The site on this bacterial MIP18 family-like domain-containing protein poses a mixed chemical problem. Much of it is loop, with hydrophobic side chains lying beside acidic ones and exposed backbone, and a binder has to accommodate them all. We start from a helical minibinder of 79 residues. All structures and binding effects here are computed, not measured.

Target: MTKKAKQFPVPPEQRTQPYWALLNNVIDPELGVGIVDLGLIYDVDIKDGCVEITMTFTSMGCPVGPSIIAQVEEVAEEIPDVEKVSINLVWEPAWTADRMNPDVRAMLAI

Starting binder: SVSAADLEEVYREILRIIREEGLSREVIEFFLRNVIGDNAYYDEEDGEFYFEGTAEQLRRLLRKLRRIRRLRRIARANQ

The two are predicted to dock like this:
Amino acid sequence: MTKKAKQFPVPPEQRTQPYWALLNNVIDPELGVGIVDLGLIYDVDIKDGCVEITMTFTSMGCPVGPSIIAQVEEVAEEIPDVEKVSINLVWEPAWTADRMNPDVRAMLAI
Amino acid sequence: SVSAADLEEVYREILRIIREEGLSREVIEFFLRNVIGDNAYYDEEDGEFYFEGTAEQLRRLLRKLRRIRRLRRIARANQ
């Protein structure tokens, strides 16, 4: 029996490693909510000291996008044994509210 | 300095969004507390909110509520 295949995007219930909480320290400035709880981080892949973070935004042309990406890079450097950080910005699959932390989704009535 | 008419327009737009989106007391109080603080509250009986604060705080509240409305629209479109 092989290991359980990792889902993409990683659903809320599978965001269990400490680096998910670390990345959630990057806050959407208008909502005051962490970007992991908003469902913006699709995957974190760590191999040989290289962290590849796959992420999205709720729509193209997000004006705070570059600032958020810079903060993700900065925070990801704090992950133990990280030598290099790479950001994959993707638009497929599209963001949906089901990617949000369910408790945060309920609080914001989304 | 911001005119009284401009502030009233911001206040009315906030109320319009609250009503159009059917936001719960819990959501309304979350944003009131986070943006304005303890000097703001929502009165369920009259459907209005009351505050002591700055024009900038009120505009920030409007921006947050517009973001919520936009996210709800995107969520429905992507179902």
């Amino acid at each position: 029996m092989t290991k359980k295949a990792k889902q993409f995007p990683v659903p809320p219930e599978q965001r269990t490693q400490p680096y998910w909480a670390l990345l959630n320290n990057v806050i959407d400035p208008e909502l005051g909510v962490g970007i992991v709880d908003l469902g913006l981080i699709y995957d974190v892949d760590i191999k040989d000291g290289c962290v590849e973070i796959t992420m999205t935004f709720t729509s193209m042309g997000c004006p705070v996008g570059p600032s958020i990406i810079a903060q993700v890079e900065e925070v990801a450097e704090e992950i133990p044994d990280v030598e290099k950080v790479s950001i994959n910005l993707v638009w497929e699959p599209a963001w949906t509210a089901d990617r949000m932390n369910p408790d945060v989704r309920a609080m914001l009535a989304i | 300095s911001v005119s009284a008419a401009d502030l009233e327009e911001v206040y009315r737009e906030i109320l319009r969004i609250i009503r159009e989106e059917g936001l719960s007391r819990e959501v309304i109080e979350f944003f009131l507390r986070n943006v304005i603080g303890d000097n703001a509250y929502y009165d369920e009986e009259d459907g209005e909110f009351y505050f002591e604060g700055t024009a900038e705080q009120l505009r920030r509240l409007l921006r947050k509520l517009r973001r919520i409305r936009r996210l709800r629209r995107i969520a429905r479109a992507n179902q």

## Variant 1: position 31

We mutate F to K at position 31, in the binder's second helix, where the ring rests against target L108. Predicted affinity after this mutation stands far below that of the starting design. No reliable bound pose emerges, plausibly because a charge replaces a hydrophobic contact.

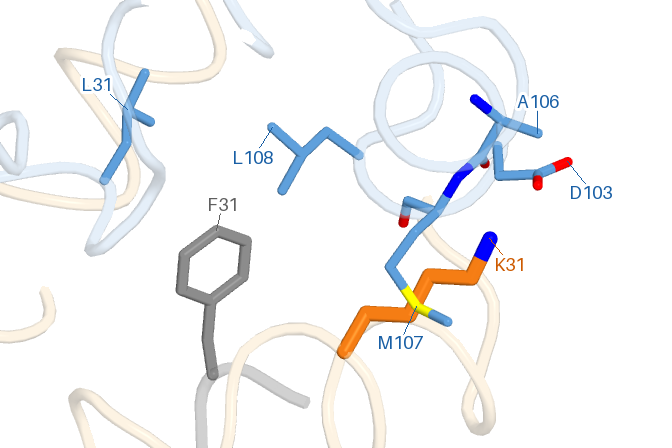
F to K at position 31, laid onto the earlier design's pose near target L31 and L108, with the old side chain gray, the new one orange and target residues blue. Throughout, dashed lines are the polar contacts of just the one model drawn; the description keeps to bonds found in a majority of the models.

## Variant 2: position 67

In the third helix, binder R67 forms salt bridges with target D28 and E30 and leans on target L31. With R to D at position 67, predicted binding comes out weaker than for the starting design. The pose is uncertain, but a carboxylate would presumably repel both acids.

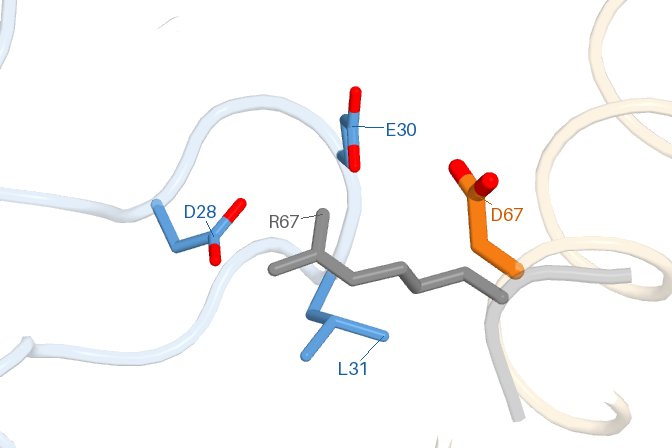
R to D at position 67, with target D28, E30 and L31.

## Variant 3: position 74

The binder is modified by I to H at position 74, a third-helix residue lying against target T58 and W95. Its predicted affinity falls sharply. Again there is no trustworthy pose; the polar imidazole may be a poor substitute for an aliphatic group beside the tryptophan.

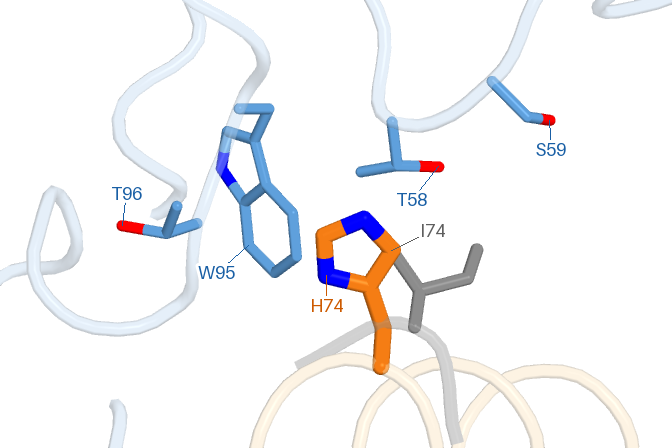
I to H at position 74, with target T58 and W95.

## Variant 4: position 64

Binder K64, in the third helix, only grazes target E30 and L31. Mutating K to S at position 64 greatly strengthens predicted binding. Serine sits against E30 and hydrogen-bonds to its backbone, while binder F31 gains contact with target L31, although binder I68 and I74 lose some packing. A small polar residue probably lets this loop settle closer. This becomes the best design so far.

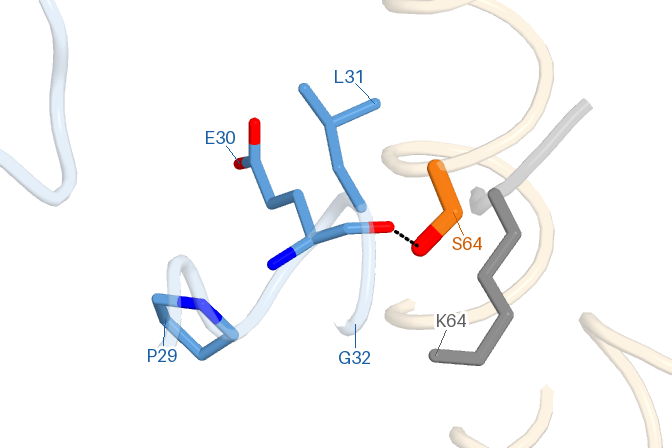
K to S at position 64, with target E30 and L31.

## Variant 5: position 31

Binder F31 now touches both target L31 and L108. If we introduce F to K at position 31 on this background, we see looser predicted binding. Lysine hydrogen-bonds to the backbone of target L31, but the ring's packing is gone, and binder I68 loses target L31 and I110. One polar bond apparently cannot repay that.

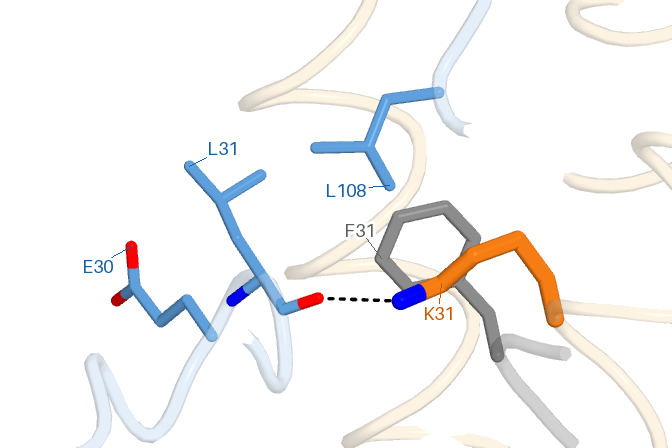
F to K at position 31, with target E30, L31 and L108.

## Variant 6: position 30

Next comes F to Y at position 30, in the second helix, where the ring contacts target G32, M107 and L108. Predicted affinity stands above that of the best design so far. Tyrosine keeps the M107 and L108 packing and hydrogen-bonds to the backbone of target L31 and G32. The hydroxyl likely adds a polar anchor at little cost, and we carry it forward.

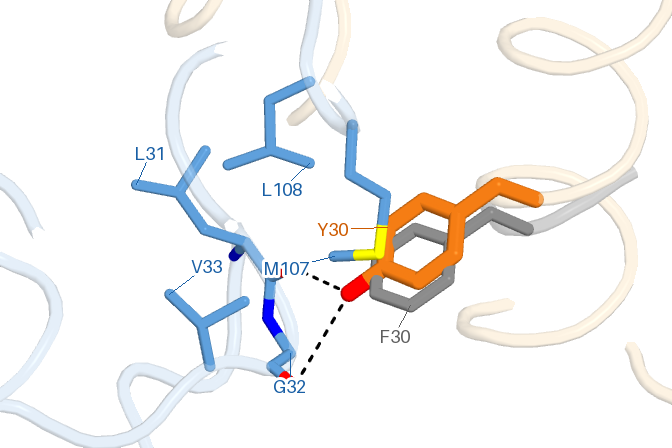
F to Y at position 30, with target L31, G32, M107 and L108.

## Variant 7: position 75

Binder A75, in the third helix, just brushes target A97, R105 and I110. With A to Q at position 75, binding is predicted to come out weaker. Glutamine reaches A97 and bonds to its backbone, while binder N78 loses target T96. The contacts offer no clear explanation, though a long side chain may be awkward here.

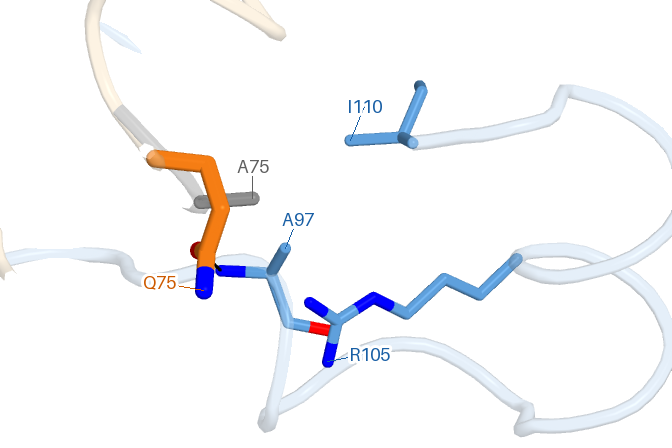
A to Q at position 75, with target A97, R105 and I110.

## Variant 8: positions 30 and 68

We combine Y to K at position 30 with I to V at position 68. The tyrosine bridges the target's L31–G32 backbone and M107–L108, and the third-helix isoleucine meets target L31 and I110. Predicted affinity falls steeply. Lysine keeps only M107, and valine scarcely reaches the target. Either loss could matter, and this variant cannot separate them.

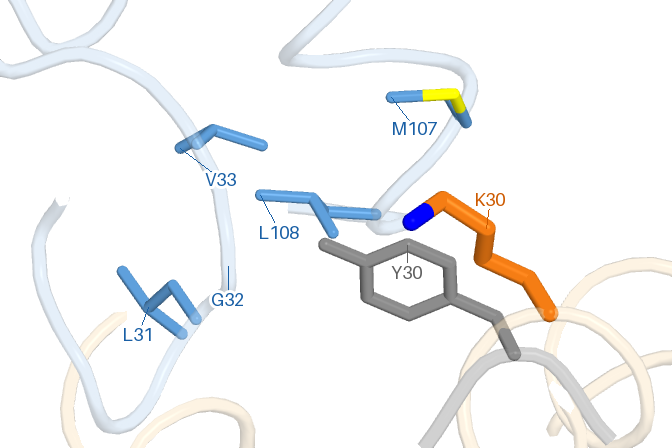
Y to K at position 30, with target L31, G32, M107 and L108.

## Variant 9: position 31

Mutating F to L at position 31, again the ring against target L31 and L108, weakens predicted binding. The new leucine makes no lasting contact with the target, and binder I68 loses target I110. Hydrophobicity alone seems insufficient without the ring's reach.

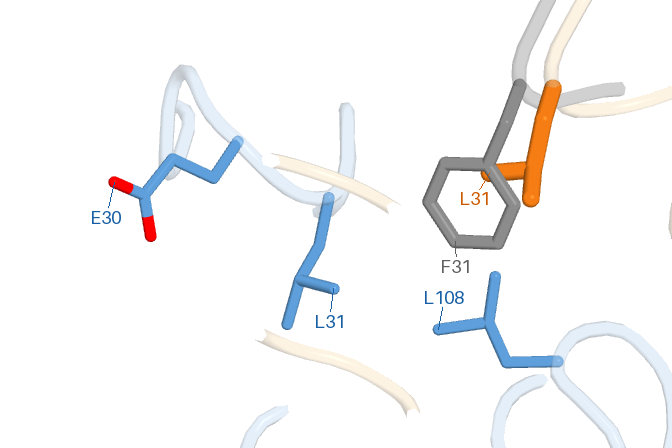
F to L at position 31, with target L31 and L108.

## Variant 10: positions 34 and 75

Binder N34, in the second helix, skims target P29 through G32, and binder A75 skims target A97, R105 and I110. If we introduce N to V at position 34 and A to V at position 75, predicted binding stays about steady. Both valines remain peripheral, which probably explains the indifference, and neither is kept.

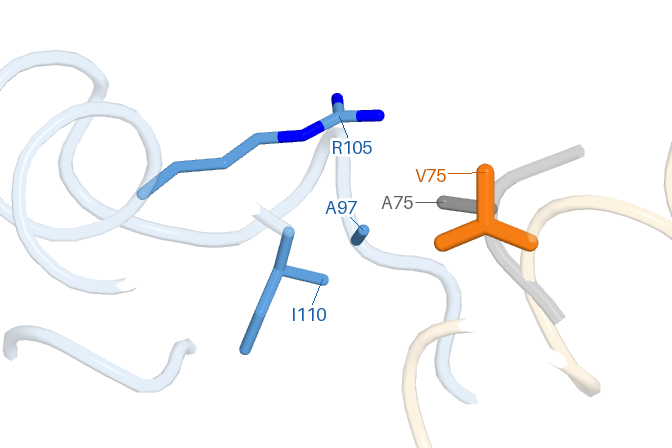
A to V at position 75, with target A97, R105 and I110.

## Variant 11: position 30

We try Y to V at position 30, the residue that bonds to the target's L31–G32 backbone and covers M107 and L108. Predicted affinity stands far below that of the best design so far. Valine loses both bonds and hardly reaches M107 or L108, and binder F31 slips off target L31. The tyrosine may therefore also help seat its neighbor.

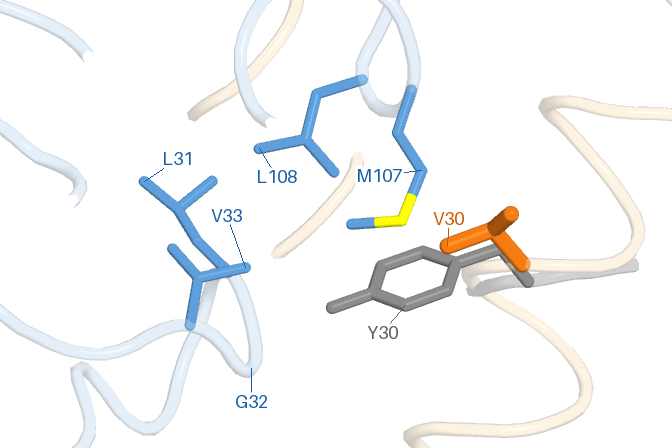
Y to V at position 30, with target L31, G32, M107 and L108.

## Variant 12: position 70

Binder R70, in the third helix, has only glancing contact with target S59. With R to W at position 70, modelled binding comes out weaker. The indole lies against S59, but binder I74 and N78 lose target W95 and T96. Bulk against a small polar residue seems to buy little and may displace the helix end.

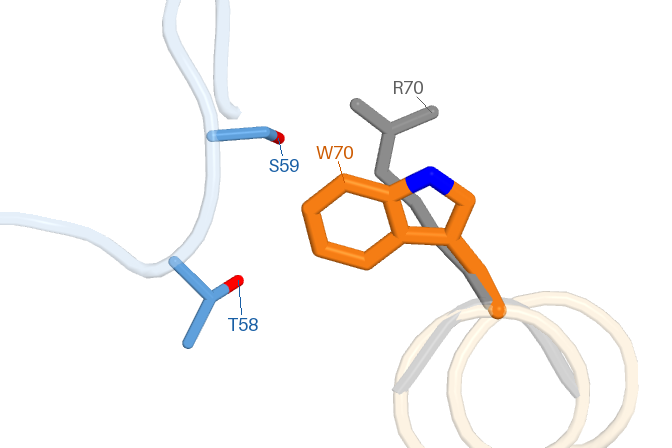
R to W at position 70, with target T58 and S59.

## Variant 13: position 67

We mutate R to M at position 67, where arginine pairs with target D28 and E30, touches target L31 and here hydrogen-bonds to T58. Predicted affinity holds roughly steady. Methionine retains only the leucine contact, but binder R63 now pairs with target E30 and binder R70 bonds to T58. These neighbors may compensate. The best design so far keeps its arginine.

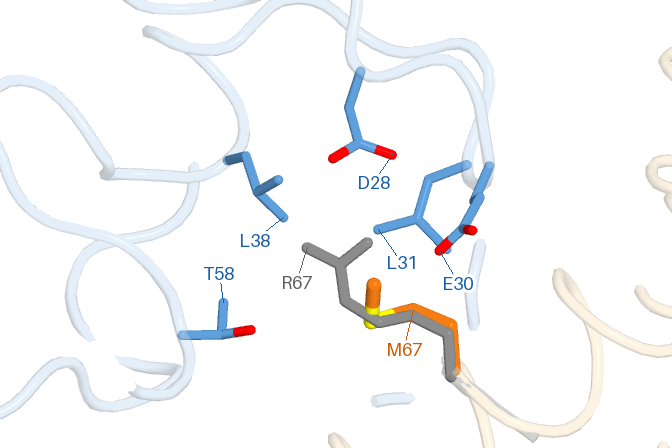
R to M at position 67, with target D28, E30, L31 and T58.

## Variant 14: positions 24 and 60

Neither binder S24, in a loop, nor R60, in the third helix, makes steady contact with the target. Mutating S to P at position 24 together with R to A at position 60 strengthens predicted binding. Proline packs against target A109, alanine stays clear of the target, and binder I68 regains target L108. Proline might also stiffen the loop, but the credit cannot be divided. Both mutations are carried forward.

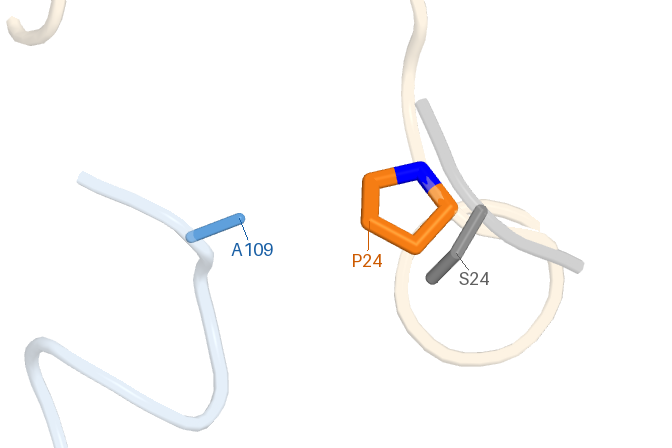
S to P at position 24, with target A109.

## Variant 15: position 31

If we introduce F to Q at position 31, replacing the ring on target L31 and L108, we see much looser predicted binding. Glutamine makes only faint contact, binder I68 loses both leucines, and binder Y30 loses its bond to target L31. The phenylalanine appears to support the whole cluster.

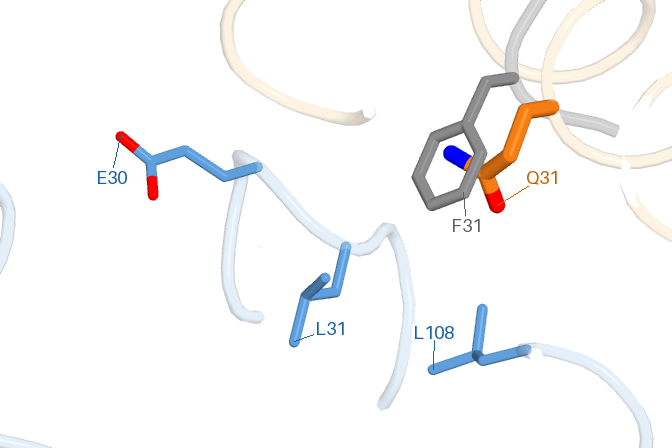
F to Q at position 31, with target E30, L31 and L108.

## Variant 16: position 71

Binder L71, in the third helix, nestles among target L31, T58, W95 and I110. After L to F at position 71, predicted affinity stands about level with that of the best design so far. The ring keeps the same partners, suggesting room for either hydrophobe. Added contacts from neighboring residues to target D28 and T58 bring no clear gain, so leucine stays.

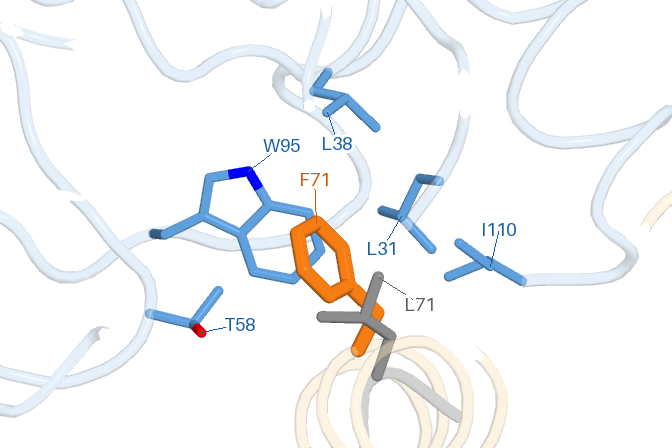
L to F at position 71, with target L31, T58, W95 and I110.

## Variant 17: positions 63 and 67

In the third helix, binder R63 grazes target E30, while R67 pairs with D28 and E30. With R to K at position 63 and R to L at position 67, predicted binding comes out weaker. Leucine rests on target E30 and L31 without salt bridges, and lysine remains distant. Unlike in the methionine variant, no neighbor takes over the charge pairing, a possible cause, though neither mutation is tested alone.

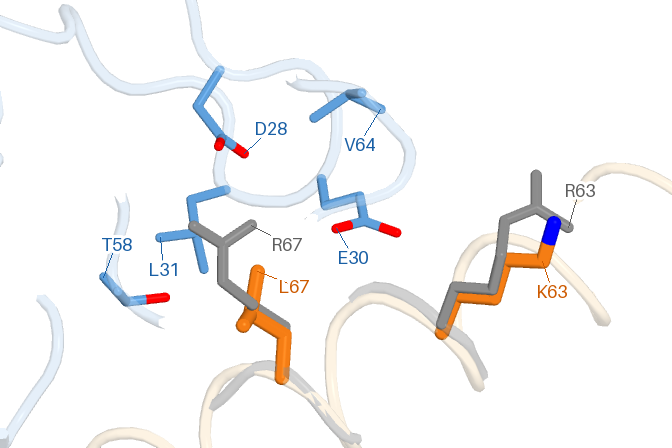
R to L at position 67 and R to K at position 63, with target D28, E30 and L31.

## Variant 18: position 75

We mutate A to T at position 75, on the fringe of target A97, R105 and I110. Predicted affinity holds about steady. Threonine gains A97, while binder I74 and N78 lose target W95 and T96. A compact side chain appears tolerable without helping, and alanine stays.

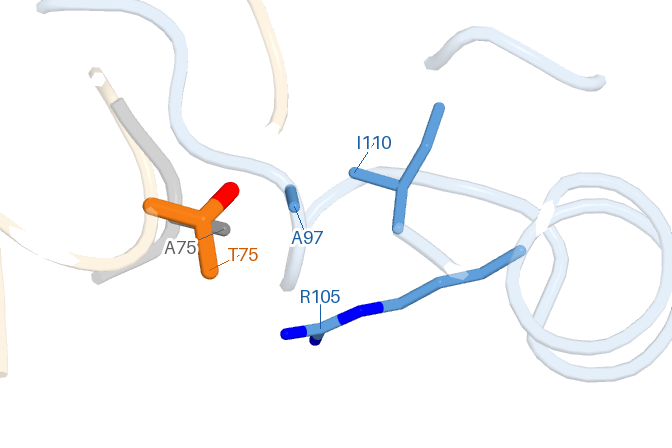
A to T at position 75, with target A97, R105 and I110.

## Variant 19: positions 67 and 75

Binder R67 pairs with target D28 and E30, and binder A75 lies loosely beside target R105. Combining R to Y at position 67 with A to K at position 75 greatly weakens predicted binding. Tyrosine bonds to target T58 but forfeits the salt bridges, although binder R63 picks up E30. Lysine bonds to the backbone of target I110 but brings its positive charge close to R105. Repulsion and lost charge pairing could both contribute.

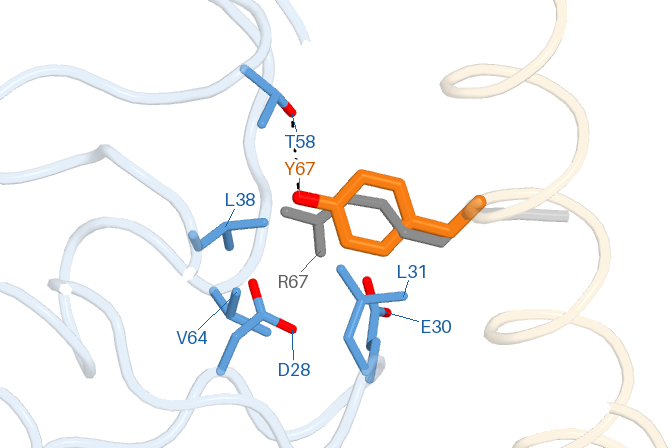
R to Y at position 67, with target D28, E30, L31 and T58.

## What the target asks of a binder

The best design overall is variant 14, predicted to bind far better than the start. It carries S to P at position 24, F to Y at position 30, R to A at position 60 and K to S at position 64.

Final binder: SVSAADLEEVYREILRIIREEGLPREVIEYFLRNVIGDNAYYDEEDGEFYFEGTAEQLRALLRSLRRIRRLRRIARANQ

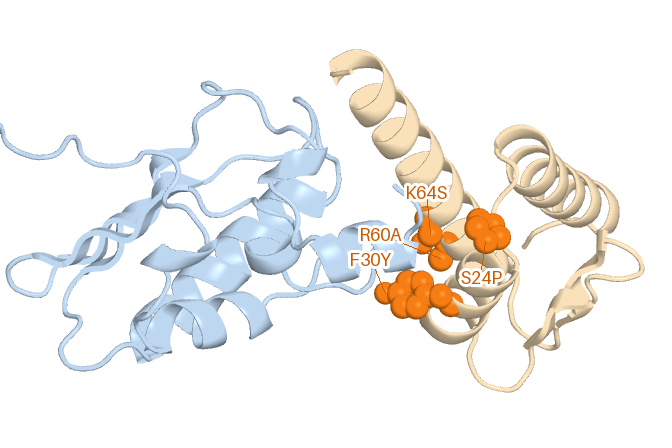
The final complex, with the target pale blue, the binder pale orange and side chains that differ from the start as orange spheres.

The predictions favor a hydrophobic center covering target L31, W95, M107, L108 and I110. The binder supplies it with aromatic rings at positions 30 and 31, leucine or phenylalanine at 71, and isoleucines at 68 and 74, although 68 is never varied alone. Around this center, they favor hydrogen bonds to the target's E30–G32 backbone from binder Y30 and the small S64, and a positive charge facing target D28 and E30. Binder R67 provides that charge, though R63 may partly stand in. Proline at 24 and alanine at 60 are favored as a pair.

The predictions argue against losing either ring, and against an acid at 67, histidine at 74, tryptophan at 70 or a long polar side chain at 75. An extra hydrogen bond appears most useful when the packing around it survives.